Scientist: The target is a polymerase beta nucleotidyltransferase domain-containing protein from Campylobacterota, possibly just one domain of it.

Target sequence: MEKYLNCIKELMNQYQKDGIEIIGLFGSVARGDDDIGSDIDIAYKINYDKFFSIYKDGFSQILRLEEIKEELQKRLHKKVDFVPFNEKIKNEIIYI

Starting minibinder: MSFEEMAEEIFEEIVKRGISKEFASRLVKHFVKFVVVEEDLTEEEAEELQEKLEKELDEYLSQ

Backbone model:
Amino acid sequence: MEKYLNCIKELMNQYQKDGIEIIGLFGSVARGDDDIGSDIDIAYKINYDKFFSIYKDGFSQILRLEEIKEELQKRLHKKVDFVPFNEKIKNEIIYI
Amino acid sequence: MSFEEMAEEIFEEIVKRGISKEFASRLVKHFVKFVVVEEDLTEEEAEELQEKLEKELDEYLSQ
């Protein structure tokens, strides 16, 4: 888990500049019961004022979110599930 | 803007840019995750929305 956190922390600043805030990890990796085939579950929040000032239509907004997910997958060498923060996951997040 | 209007924008741009069905499907899946949170959708409602938008995507791509 620490390797994943260090990699994510290296990338967080650039995403925050776009208005995308990485919140933390959840799921099997966060619980410590992951295996080689497990996805990495990453939660994010949107700073709506900043994000929508940069990405002004629905396509550009969703494209940016998917690009971030793909970059995380490339850097972590694992499948990533990039999920908006919600009440269903808030209590299992390891906050960064 | 309504989520229906956002979906139309996404589909139009997918067609305009010639985005592959595989990549378009990933964009739609991420959009559904966003709508689920913003509208506080149940799992059943989310599955229904996913199916609806995938069908609409296929229709757009068939033009």

Colleague: All the structures and outcomes here are computed predictions, untested by experiment.

Scientist: The first candidate is Arg26→Tyr, in the binder's second helix. What does the arginine do?

Colleague: It forms salt bridges with target Glu66 and Glu70. The mutation ranks far worse, with no reliable bound arrangement predicted. A neutral ring probably cannot replace a long, positive side chain beside these acids.

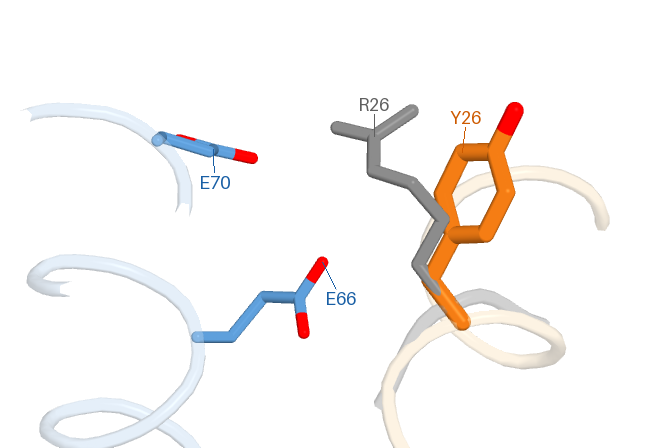
Binder Arg26→Tyr with target Glu66 and Glu70, showing the old side chain in gray, the new one in orange and target residues in blue. Here and below, any dashes link polar atoms that lie close in one sampled model; the description keeps to bonds found in a majority of the models.

Scientist: What about His30→Tyr, a turn further along?

Colleague: The histidine hydrogen-bonds to target Tyr44 and Glu66 and rests against Ile62, Leu65 and Phe82. The predicted effect is strongly negative, and the binder's placement becomes uncertain. Tyrosine may be too long and rigid for this enclosed spot.

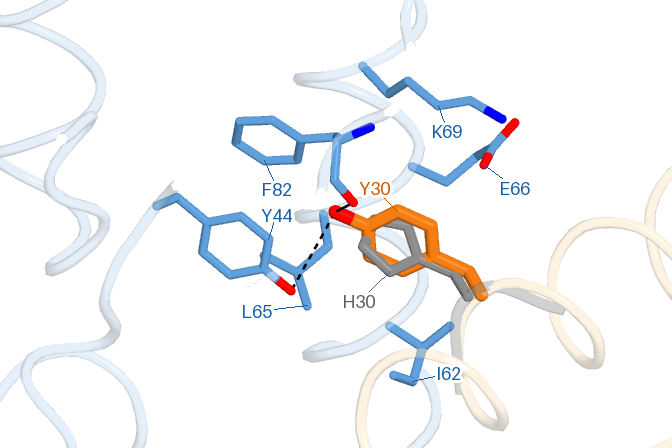
Binder His30→Tyr among target Tyr44, Ile62, Leu65, Glu66, Lys69 and Phe82.

Scientist: And Ile14→Leu, in the first helix?

Colleague: The isoleucine only grazes target Phe59. This candidate ranks much lower and yields no trustworthy complex. So faint a contact doesn't explain that, though the altered branching might disturb the binder's own packing.

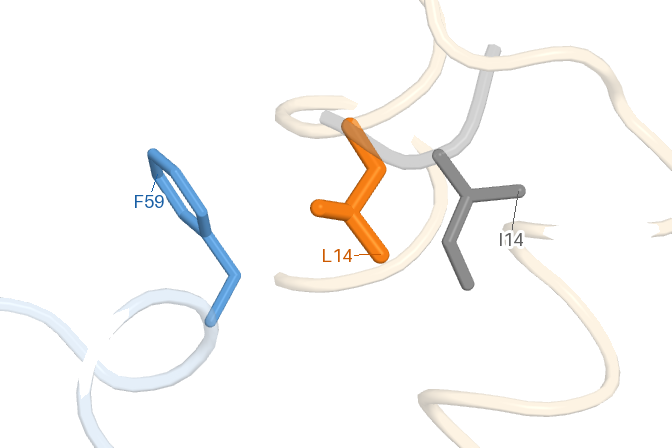
Binder Ile14→Leu near target Phe59.

Scientist: How does Leu41→Trp fare?

Colleague: This leucine lies in a binder loop, without lasting contact with the target. The mutation is expected to hurt. Tryptophan just brushes target Lys88. Elsewhere, binder Met6 reaches target Gly58 and Ile62, while binder Leu27 loses target Leu63. The bulky ring may shift the binder while adding little itself.

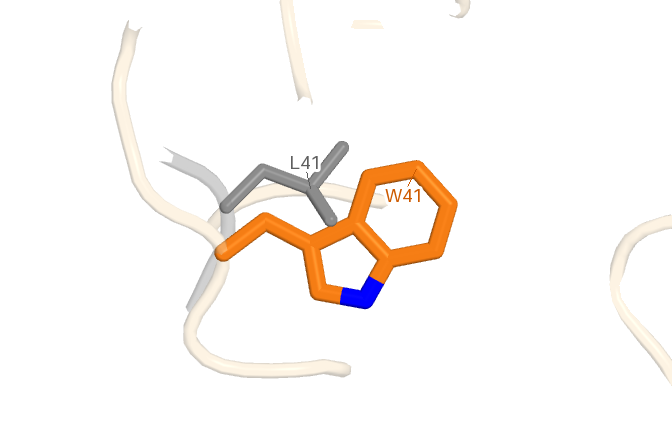
Binder Leu41→Trp, with no target residue close enough to draw.

Scientist: What happens with Glu13→Trp?

Colleague: The glutamate, in the first helix, lies against target Phe59. Tryptophan is predicted to diminish binding sharply, leaving no dependable docking. Pairing aromatic rings can be favorable, but several binder side chains already surround Phe59, so room may be lacking.

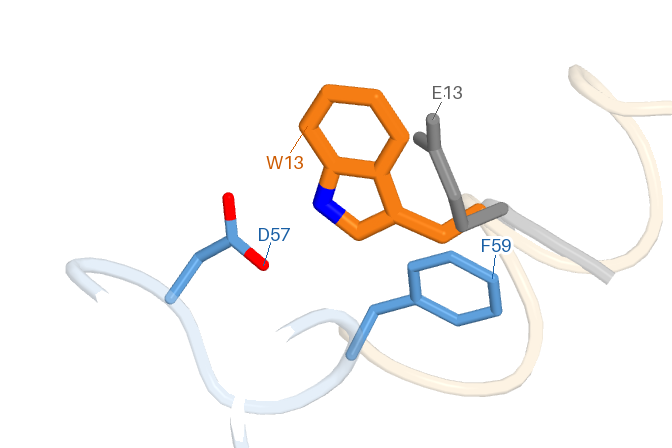
Binder Glu13→Trp with target Asp57 and Phe59.

Scientist: Does Glu38→Asp change anything?

Colleague: The glutamate, late in the second helix, hydrogen-bonds to target Tyr48. The candidate ranks about the same, so we keep the starting sequence as the working design. The shorter aspartate makes no persistent target contact, which suggests that this bond contributes little.

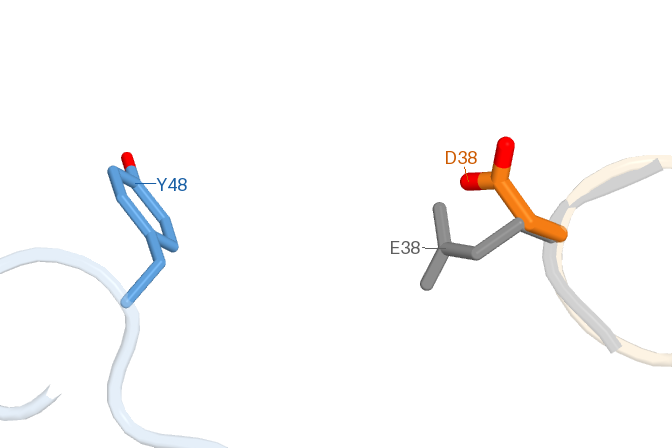
Binder Glu38→Asp with target Tyr48.

Scientist: What about its neighbor, with Val37→Asn?

Colleague: The valine sits against Pro84, at the end of a target strand. This ranks worse. Asparagine keeps that contact and hydrogen-bonds to the backbone of target Phe85, while binder Ile14 settles against target Phe59. The new bond may not repay the cost of taking an amide out of water, and valine's shape may suit the proline better.

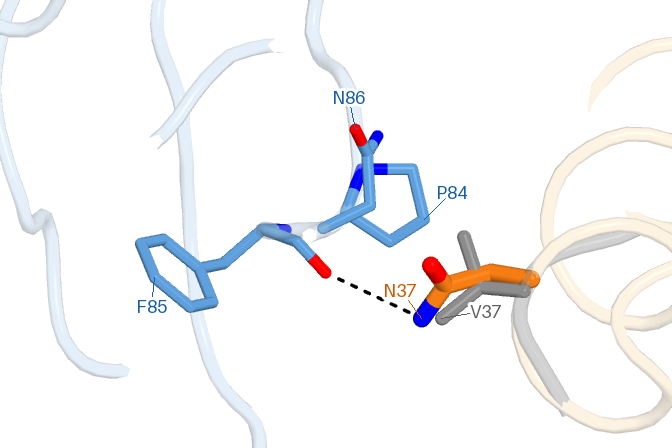
Binder Val37→Asn with target Pro84, Phe85 and Asn86.

Scientist: And Phe3→Tyr, early in the first helix?

Colleague: The phenylalanine has no regular contact with the target. The predicted effect is neutral, and the working design stays. Tyrosine also remains off the interface, presumably leaving its hydroxyl little to do. Binder Phe34 loses touch with target Tyr48, at no evident cost.

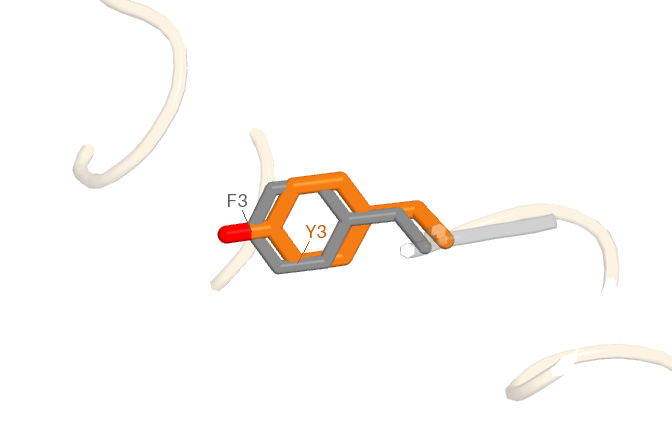
Binder Phe3→Tyr, with no target residue near enough to show.

Scientist: How about Phe23→Asn?

Colleague: That ring, in the second helix, leans on target Leu63 and Glu66. The candidate ranks lower. Asparagine holds neither contact, so it is probably too small and polar to cover this part of the target helix.

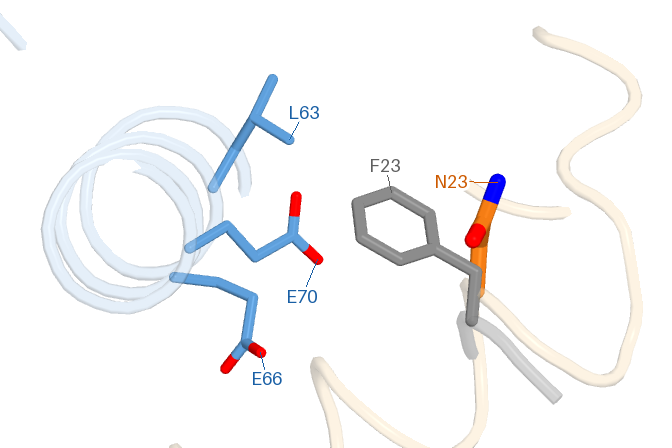
Binder Phe23→Asn with target Leu63, Glu66 and Glu70.

Scientist: What does Leu27→Tyr do?

Colleague: The leucine is central to the second helix's binding face, nestled among target Phe59, Ile62, Leu63 and Glu66. The mutation is expected to hurt badly, and no convincing complex emerges. A larger ring with a polar tip likely cannot fit this snug, mostly hydrophobic space.

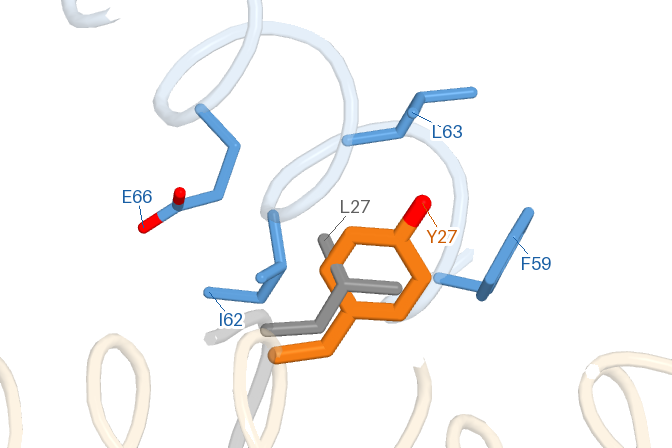
Binder Leu27→Tyr among target Phe59, Ile62, Leu63 and Glu66.

Scientist: And Arg17→Phe, in the first helix?

Colleague: The arginine lies alongside target Phe59. Phenylalanine ranks far lower, and the prediction cannot place the binder with any certainty. The site may need a flexible chain that lays its carbons against the target ring while keeping a charged tip in water.

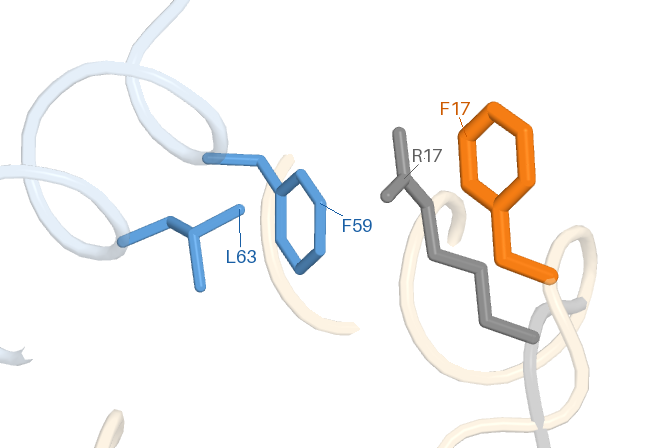
Binder Arg17→Phe with target Phe59 and Leu63.

Scientist: Back at position 37, what about Val37→Ile?

Colleague: Again the valine starts out against target Pro84. The predicted effect is negative. Isoleucine touches Pro84 and also target Asn86, but binder Phe34 loses target Tyr48. Since a polar replacement and a larger hydrophobic one both fall short, valine's compact shape may be what matters.

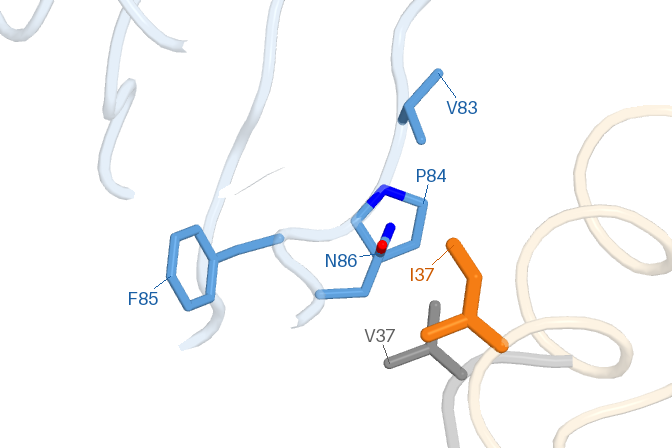
Binder Val37→Ile with target Val83, Pro84, Phe85 and Asn86.

Scientist: How does Phe31→Trp compare?

Colleague: The phenylalanine, in the second helix, presses against target Ile62. The mutation is predicted to diminish binding. Tryptophan meets the same residue and finds no new partner, so the contacts offer no clear reason. Its broader ring may simply fit less well.

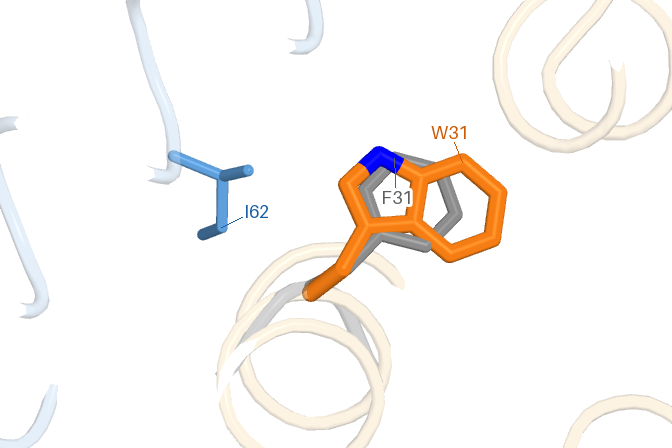
Binder Phe31→Trp with target Ile62.

Scientist: What about Lys33→Trp, on the same helix?

Colleague: The lysine forms a salt bridge with target Asp81 and touches Pro84. This candidate ranks worse. Tryptophan lies over target Val83 and Pro84 but gives up the salt bridge, and the added nonpolar contact apparently cannot compensate.

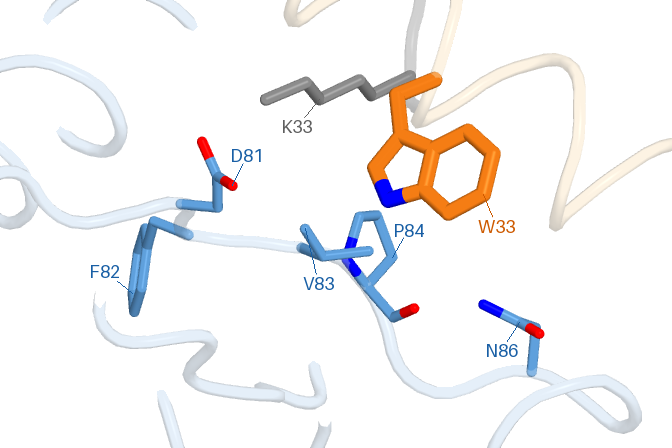
Binder Lys33→Trp with target Asp81, Phe82, Val83, Pro84 and Asn86.

Scientist: And Arg17→Lys?

Colleague: This is the arginine beside target Phe59 again. The ranking is essentially unchanged, so we retain arginine. Lysine preserves the contact. Together with the phenylalanine result, that suggests a long, flexible, positive side chain suits the position, whichever group carries the charge.

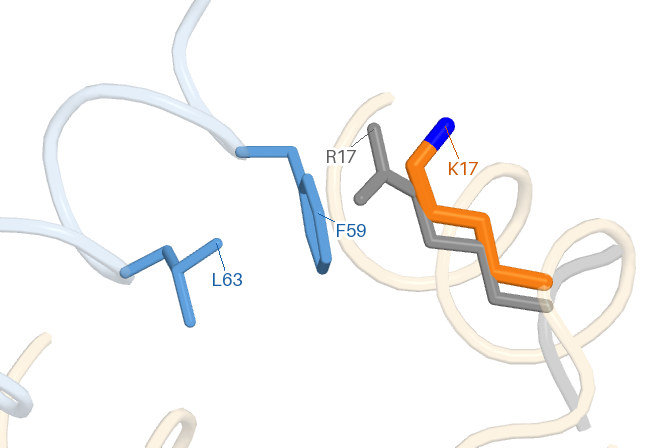
Binder Arg17→Lys with target Phe59 and Leu63.

Scientist: What happens with His30→Gln?

Colleague: The histidine bonds to target Tyr44 and Glu66 and touches Ile62, Leu65 and Phe82. Glutamine ranks better, and this candidate becomes the working design. It keeps the Glu66 hydrogen bond and the contacts with Ile62 and Leu65, while letting go of Tyr44 and Phe82. Binder Met6 now reaches target Gly58 and Ile62, and binder Phe34 leaves target Tyr48. A slim, flexible amide may satisfy Glu66 with less crowding than a ring, which would also account for the tyrosine result.

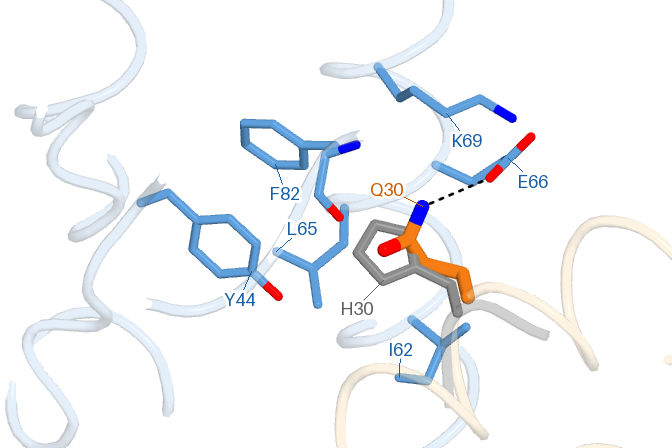
Binder His30→Gln among target Tyr44, Ile62, Leu65, Glu66, Lys69 and Phe82.

Scientist: With Gln30 in place, how does Phe34→Val fare?

Colleague: In the working design, this second-helix phenylalanine rests on target Ile46. The mutation is predicted to boost binding, so we carry it forward with Gln30. Valine only skims target Tyr44, Ile62, Leu65 and Pro84, and binder Met6 and Ile10 both lose target Ile62. Those contacts don't explain the gain. Perhaps removing the ring lets the helix seat more comfortably.

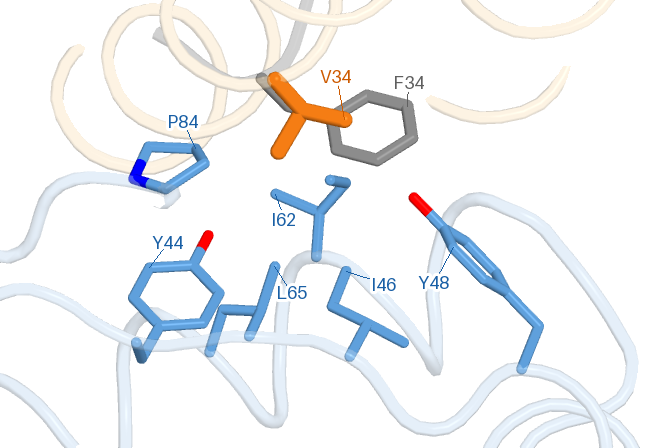
Binder Phe34→Val with target Tyr44, Ile46, Tyr48, Ile62, Leu65 and Pro84.

Scientist: And Phe31→Leu on that background?

Colleague: The phenylalanine still meets target Ile62. Leucine ranks lower than the working design, although it keeps that contact and binder Ile10 regains Ile62. With tryptophan also ranking lower earlier, phenylalanine's size and shape may be the best match, possibly within the binder's own core too.

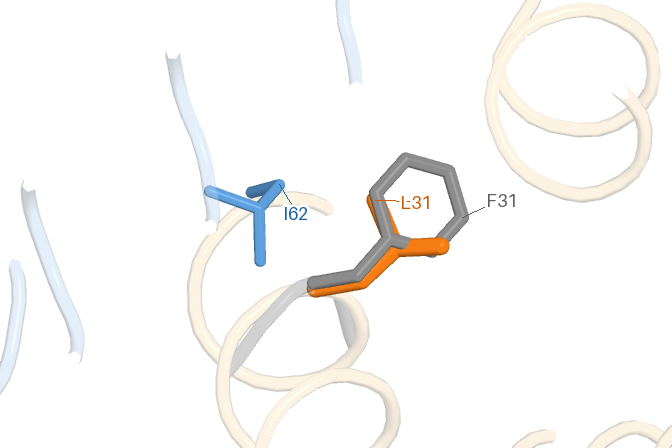
Binder Phe31→Leu with target Ile62.

Scientist: What about Met1→Gln?

Colleague: The methionine sits at the binder's tip and makes no sustained target contact. The candidate ranks level with the working design, so methionine stays. Glutamine doesn't engage the target either, which is probably why little changes.

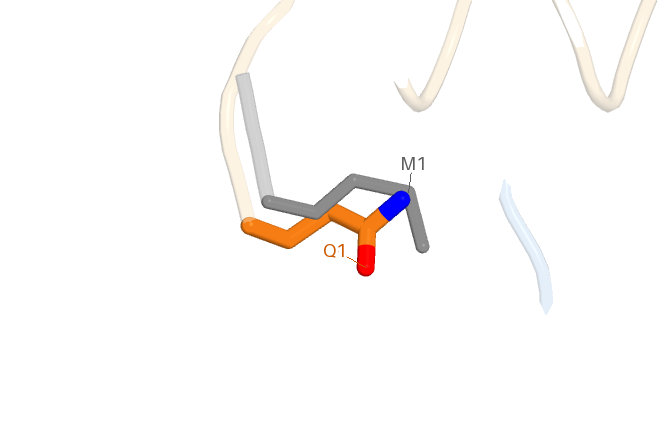
Binder Met1→Gln, with no target residue within drawing range.

Scientist: Which design comes out best overall?

Colleague: The one carrying His30→Gln and Phe34→Val. It ranks far better than the start, and its interface is predicted with confidence.

Final sequence: MSFEEMAEEIFEEIVKRGISKEFASRLVKQFVKVVVVEEDLTEEEAEELQEKLEKELDEYLSQ

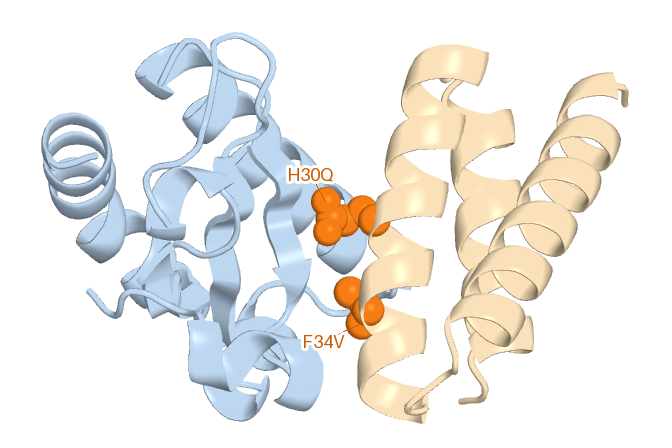
The whole final complex, with the target in pale blue, the binder in pale orange and the side chains that differ from the start as orange spheres.

Scientist: So what does this target want from a binder?

Colleague: The predictions favor close-fitting nonpolar cover for the target helix bearing Gly58, Phe59, Ile62 and Leu63. Binder Leu27 is central, flanked by phenylalanines at 23 and 31. Binder Met6 and Ile10 cover Gly58, while Ile10, Glu13, Arg17 and Ile19 surround Phe59. Position 17 takes arginine or lysine, and position 14 favors isoleucine over leucine.

They also favor positive partners for the target's acids: binder Arg26 for Glu66 and Glu70, despite the like charge of target Lys69 nearby, and binder Lys33 for Asp81. Binder position 30 does best with glutamine, which bonds to Glu66 while lying against Ile62 and Leu65. Compact valines suit binder positions 34 and 37, near target Pro84. The hydrogen bond from binder Glu38 looks dispensable, and positions 1 and 3 tolerate the substitutions tried.

Above all, the predictions argue against new or larger aromatic rings at binder positions 13, 17, 26, 27, 30, 31, 33 and 41, and against shrinking the phenylalanines at 23 and 31. They appear to favor good fit and paired charges over extra contacts.